The binder, a nanobody, covers a patch of β-strands and adjoining loops on a bacterial sensory transduction regulator. Aromatic and aliphatic side chains make up much of this surface, with a few acidic ones among them. All structures and binding effects here are computed, not measured.

Target sequence: MDKNEVLEKLEVLGFDIEEVPDFGYIFKFEGLTLLYMPDDDEDFLRFAAPNVFDVTDENRAFVLEVVNETNLTIKYSKVCAYGEQVWVFYEYRMFGGELEDIIEHSLYLLRATVALFHRKVEGSDIEVNENYDEKGEES

Starting binder: EVQLVESGGGLVQTGGSLRLSCTASGSIDDFYVVGWYRQVPGTQYELVAGILFRVITKYEDSVKGRFTISRDNAKNTLYLQMNSLKPEDTGMYYCAGKGLDEKDFSWGQGTQVTVSS

In silico complex, binder last:
Amino acid sequence: MDKNEVLEKLEVLGFDIEEVPDFGYIFKFEGLTLLYMPDDDEDFLRFAAPNVFDVTDENRAFVLEVVNETNLTIKYSKVCAYGEQVWVFYEYRMFGGELEDIIEHSLYLLRATVALFHRKVEGSDIEVNENYDEKGEES
Amino acid sequence: EVQLVESGGGLVQTGGSLRLSCTASGSIDDFYVVGWYRQVPGTQYELVAGILFRVITKYEDSVKGRFTISRDNAKNTLYLQMNSLKPEDTGMYYCAGKGLDEKDFSWGQGTQVTVSS
């Protein structure tokens, strides 16, 4: 797909797009900074949530375990240790699909995956038991 | 405001090497994008080499394989190693970066690189 088509759909969805010259485009979605990097392979749509957690020599082994555990429980998105950071990527092969729907799905999954990763990293602060669902986001 | 100060420019012969340094008054890690730009007289600023979110690097095609951008967090410094210099590399080199919560790029004052034949 054409990058201008993706950018147009993001603007229609109400996002303020900032161009990062030579790199890509960033925008904000519900507390996250997201990155759109147009792919040389025009069949793929790629979004990322950059730098959602810092990786240090002290925490690397633990972070990698949480990355692995998170990836075992999620679909579509992937969590990666990338340099000294954790990133979440959403990559999707566009072949005859509805672009706006795929974009909305990608944004929801990126946010949900970041939240899941953070919850697993902080494990002791958010425990799931049989009488305690994920906090109702609706009252 | 973060201040950026470049150093390491100078006069060098074709085929020579220079190492540019850029020291930030704040943390260089606060920039989500940071890099080296150059201006040849009569032209616009062009990215020479840059780093996005501390992990993604990009180089202008004409410098790939000859220039290397790097960071030293302990010294709060961004470097540009410039090897196999050509007269076409002559110009004013600027360090520039932008934080997520900032409206505009922060720019250094520039350092002159001159490559003689």

Numbering is sequential along each chain, not by an antibody scheme. Mutations are always in the binder, and each mutant is built on and compared with the incumbent, the best design so far.

Does G50→Y/I56→F reduce predicted affinity for the target?

Result: Yes, it seems to fall sharply, and the incumbent stays. In CDR2, G50 lies just beside target F23, while I56 nestles among target F23, M37, Y82 and W87. The mutant has no reliable pose. Either aromatic ring could crowd this space.

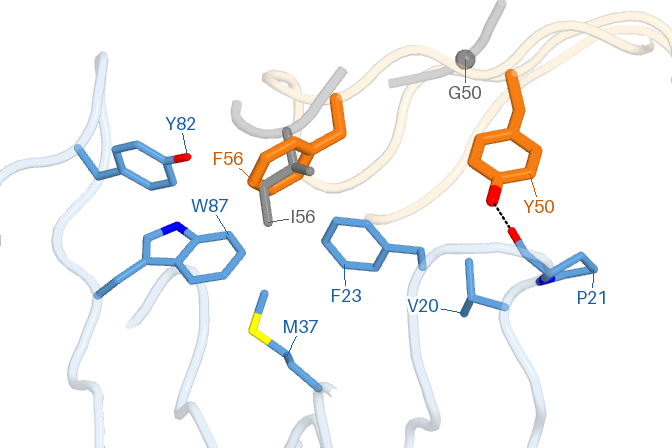
G50→Y/I56→F near target F23, M37, Y82 and W87, with old side chains gray, new ones orange and target residues blue. Dashes in these pictures mark polar contacts in a single prediction; the discussion ignores those that don't recur across predictions.

Does Y32→L/L52→W improve or worsen modelled binding?

Result: It worsens it greatly and is dropped. CDR1's Y32 hydrogen-bonds to target E18 and rests on V20 and I26; CDR2's L52 meets target F23 and L35. The mutant cannot be placed with confidence. Losing one ring or making room for the other could be responsible.

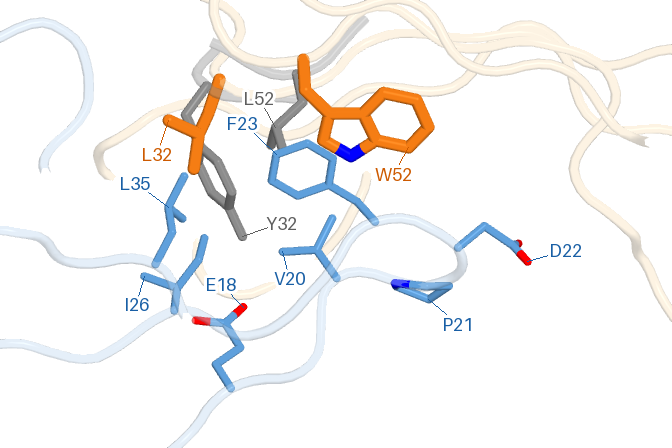
Y32→L/L52→W near target E18, V20, F23, I26 and L35.

Does Y32→F weaken or strengthen predicted binding?

Result: It strengthens it, and this mutant becomes the incumbent. Removing the hydroxyl gives up the hydrogen bond to target E18, but the ring stays against V20 and I26. The bond may not repay the cost of stripping water from its polar partners.

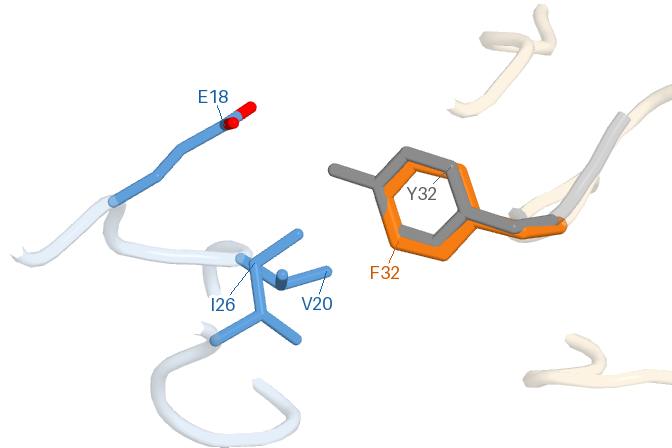
Y32→F beside target E18, V20 and I26.

Would you expect G50→I/F53→H to help the binder engage the target?

Result: No, it should hinder engagement badly, so neither mutation is kept. CDR2's F53 lies against target L35, P50 and W87, with a backbone hydrogen bond to Q85. No dependable pose emerges for the mutant. Histidine is polar for that setting, and isoleucine adds bulk beside target F23.

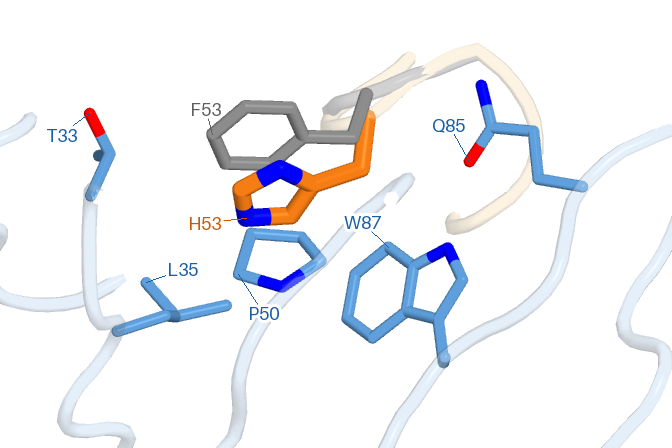
F53→H, laid onto the earlier design's pose, near target L35, P50, Q85 and W87.

Is I56→L/L100→V predicted to be a stronger binder than the incumbent, or a weaker one?

Result: A much weaker one, and it is set aside. Leucine at 56 keeps target Y82 and W87 but loses F23 and M37. In CDR3, L100 grazes target I26 and T33, whereas valine makes no lasting contact. Leucine and isoleucine are isomers, so shape may matter at 56, though the second mutation clouds this.

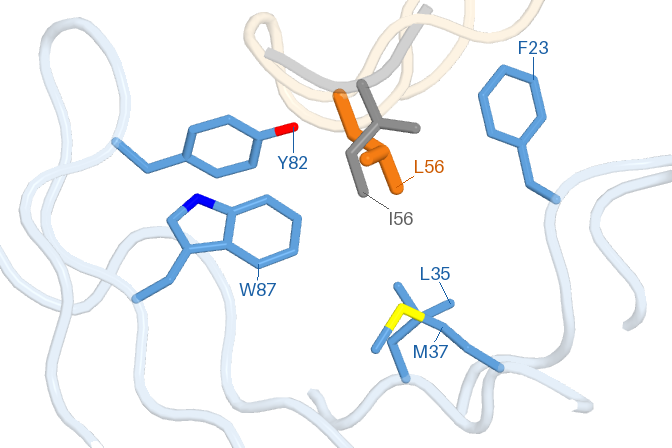
I56→L among target F23, M37, Y82 and W87.

Does R54→G/E102→A improve predicted binding, or is it a liability?

Result: It improves binding, and both mutations carry forward. CDR2's R54 forms a salt bridge with the target's D54; glycine gives this up and only brushes target Q85. Position 102 in CDR3 has no stable contact either way. The contacts do not explain the gain, though glycine might ease the loop's turn.

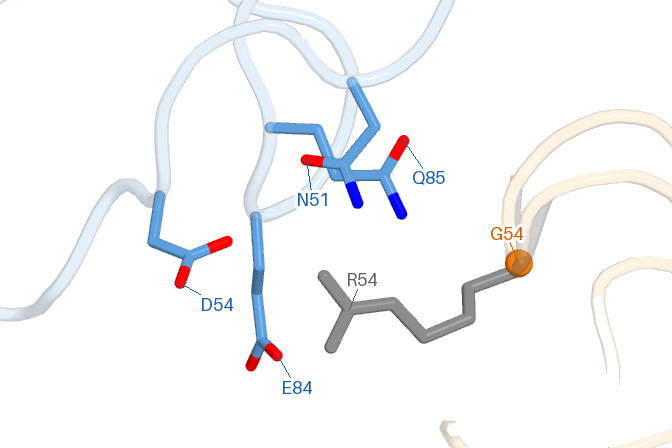
R54→G near target N51, D54, E84 and Q85.

Does G99→S/F105→Y reduce computed affinity?

Result: No, it seems to rise, making this the new incumbent. In CDR3, position 99 stays off the target, while Y105 lightly touches target V20 and P21, as F105 did not. Binder K58 also gains packing against target D22. A subtle settling of the loops is plausible, but neither mutation can claim it alone.

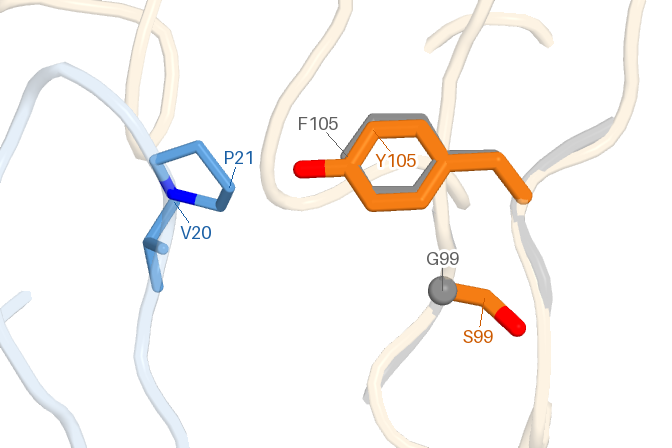
G99→S/F105→Y near target V20 and P21.

Does I51→V/L52→I improve or worsen predicted binding?

Result: It worsens it, so the incumbent holds. CDR2 position 51 skims target F23 before and after. Isoleucine at 52 keeps F23 but trades target L35 for V20, and binder I56 loses its contact with F23. Branching nearer the backbone may shift how the loop sits.

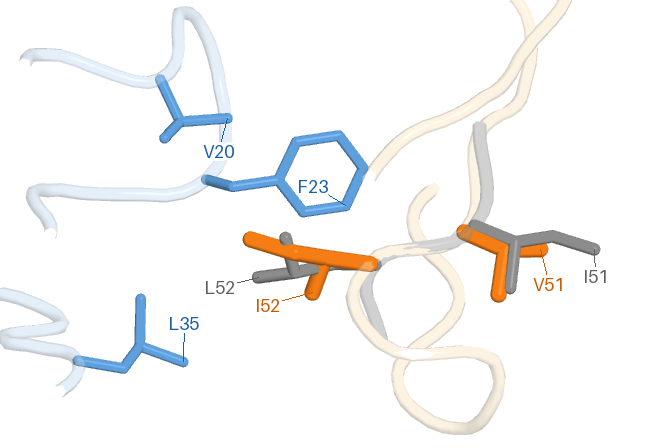
I51→V/L52→I near target V20, F23 and L35.

Does F53→V/K98→T weaken or strengthen modelled binding?

Result: It weakens it greatly and is discarded. In the incumbent, F53 spans target I26, L35, P50 and W87, and CDR3's K98 forms a salt bridge with target E18. The mutant's placement is uncertain. Valine is probably too short to replace the ring, and threonine has no charge to offer.

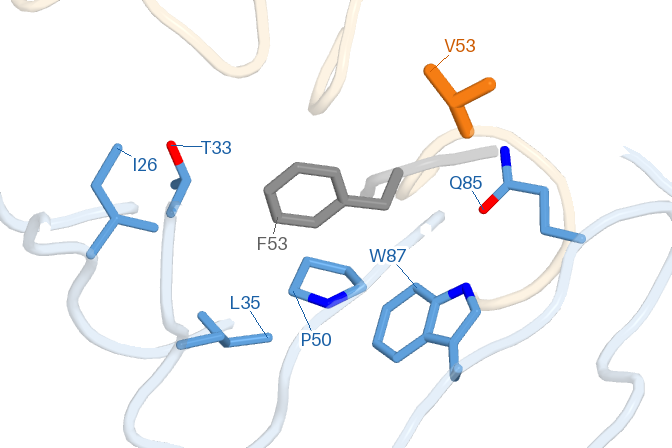
F53→V near target I26, L35, P50 and W87.

Would you expect G50→M to help engagement?

Result: No, it should hinder it severely, and glycine stays. No trustworthy pose is found, and here there is no second mutation to blame. Together with the tyrosine and isoleucine mutants, this suggests there is little room for a large side chain next to target F23, even a flexible one.

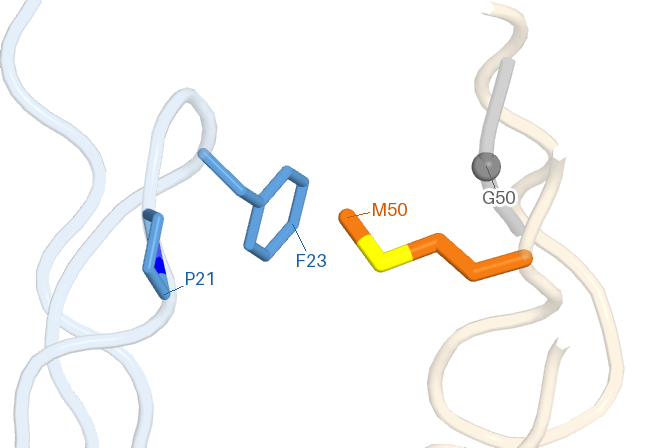
G50→M beside target P21 and F23.

Is D29→S/V34→I a stronger or a weaker binder in the model?

Result: Neither; it is predicted to bind about equally, and the incumbent remains. Both CDR1 positions lack persistent target contacts before and after, which fits their tolerance of these modest changes.

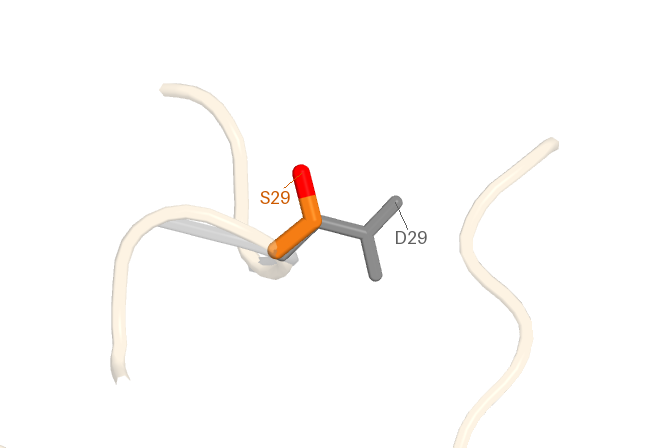
D29→S, with no target residue close enough to draw.

Does F32→Y/I56→V improve computed binding, or is it a liability?

Result: It is a liability and is not adopted. Tyrosine restores the hydrogen bond to target E18, but it was already the less favored ring when compared alone. Valine, a carbon shorter than isoleucine, keeps target F23, Y82 and W87 but no longer reaches M37. Both mutations may contribute.

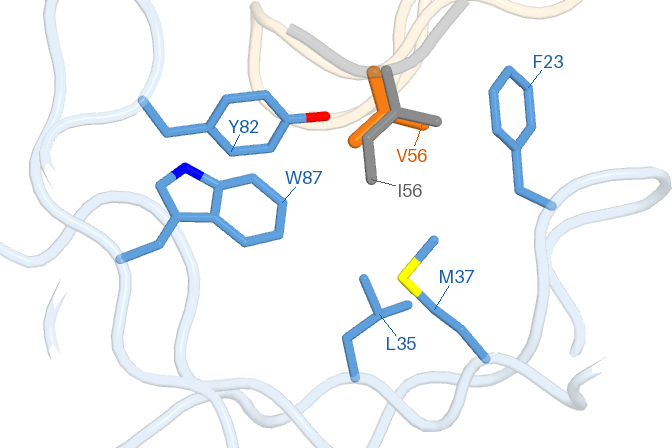
I56→V among target F23, M37, Y82 and W87.

Does I51→P reduce predicted affinity?

Result: Yes, it seems to drop steeply, and isoleucine stays. I51 makes only glancing contact with target F23, yet the mutant has no credible pose. Proline restricts the backbone and lacks an amide hydrogen, so it probably distorts the strand leading into the CDR2 loop.

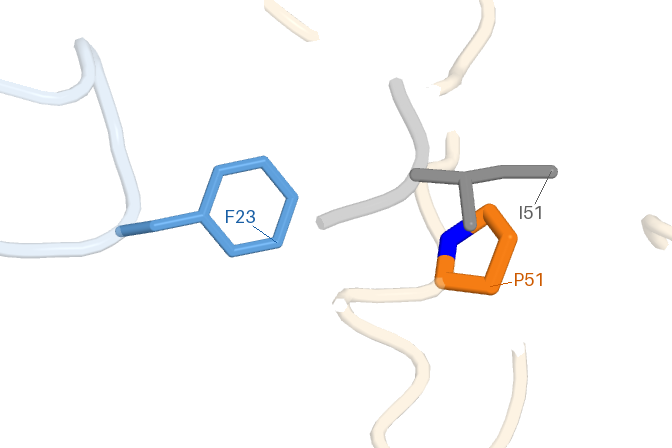
I51→P near target F23.

Does F53→I/K58→R improve or worsen modelled binding?

Result: It worsens it greatly, leaving the incumbent in place. Isoleucine keeps target P50, W87 and the backbone bond to Q85, but loses I26 and L35. In CDR2, R58 retains lysine's contact with target F23 and hydrogen bond to the D22 backbone, though not its packing on D22. Binder I56 loses target M37, while binder L100 settles against target T33. The net loss of nonpolar contact is a likely cause.

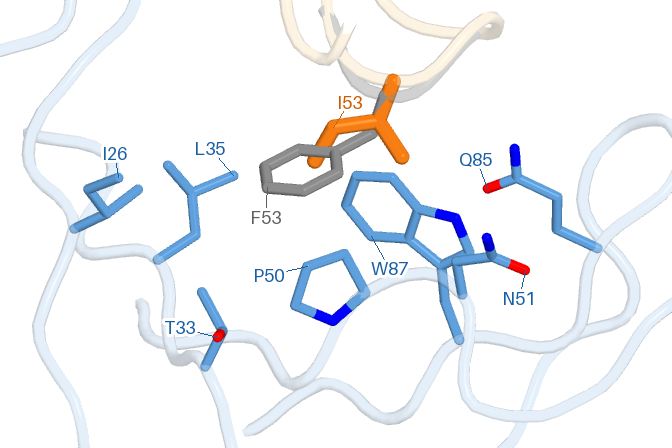
F53→I near target I26, L35, P50 and W87.

Does F53→Y/I56→F weaken or strengthen predicted binding?

Result: It weakens it considerably, and neither mutation is retained. Y53 keeps target P50, W87 and the bond to Q85, but exchanges I26 and L35 for polar N51. F56 touches the same target residues as isoleucine. The hydroxyl may draw ring 53 away from its nonpolar partners, though strain at 56 is also possible.

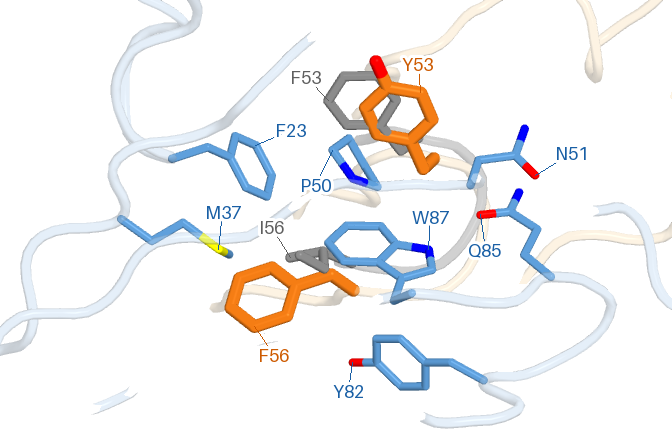
F53→Y/I56→F near target F23, M37, P50, N51, Y82 and W87.

Would you expect G54→R/I56→V to help engagement?

Result: No, it should hinder it, so the incumbent stands. Arginine regains the salt bridge with the target's D54, but V56 again falls short of target M37, and binder F53 loses target I26. The charge pair apparently does not make up for thinner packing.

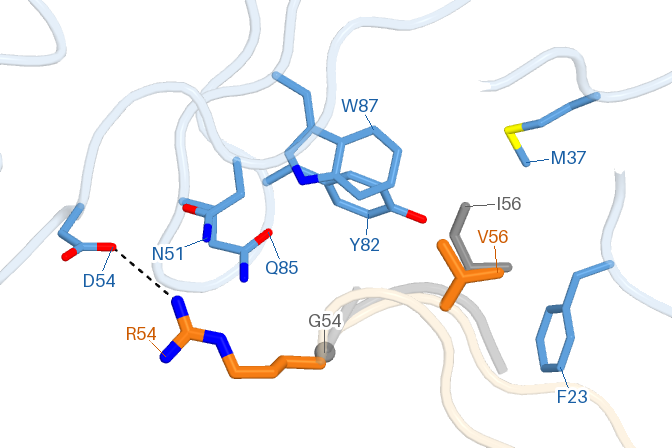
G54→R/I56→V near target F23, M37, D54, Y82 and W87.

Is F53→D/L100→R predicted to be a stronger binder or a weaker one?

Result: A far weaker one, and it is not kept. The mutant finds no convincing pose. Aspartate puts a charge where the ring meets target I26, L35, P50 and W87, and arginine brings another near target I26 and T33. Burying either would probably be costly.

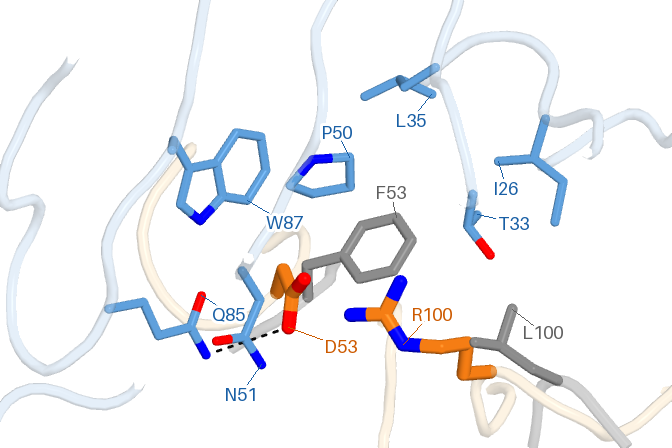
F53→D/L100→R near target I26, T33, L35, P50 and W87.

The best design overall carries Y32→F/R54→G/G99→S/E102→A/F105→Y. It is predicted to bind far better than the starting binder, with a confidently modelled interface.

Final binder: EVQLVESGGGLVQTGGSLRLSCTASGSIDDFFVVGWYRQVPGTQYELVAGILFGVITKYEDSVKGRFTISRDNAKNTLYLQMNSLKPEDTGMYYCAGKSLDAKDYSWGQGTQVTVSS

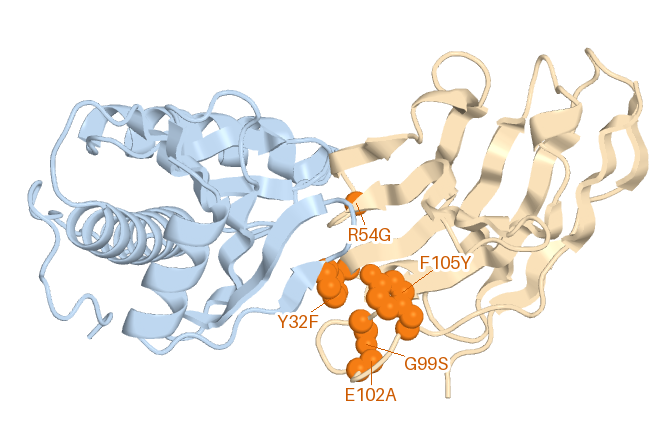
The whole final complex, with the target pale blue, the binder pale orange and side chains that differ from the start as orange spheres.

The predictions favor a close nonpolar fit, supplied mainly by CDR2. They favor phenylalanine at binder position 53 across target I26, L35, P50 and W87, isoleucine at 56 among target F23, M37, Y82 and W87, and leucine at 52 against target F23 and L35. Every mutant altering these positions fares worse, although each also carries a second mutation. At binder position 32, phenylalanine is preferred to tyrosine over target V20 and I26.

Binder V33, V55 and framework L47 add packing that no mutant tests. Binder K58 bonds to the backbone of target D22, and binder K98 pairs with target E18, but neither lysine is tested alone. The salt bridge to the target's D54 appears dispensable. The predictions argue against bulk at binder position 50, proline at 51, and smaller or more polar side chains at 53, and against pursuing polar contacts at the expense of nonpolar packing.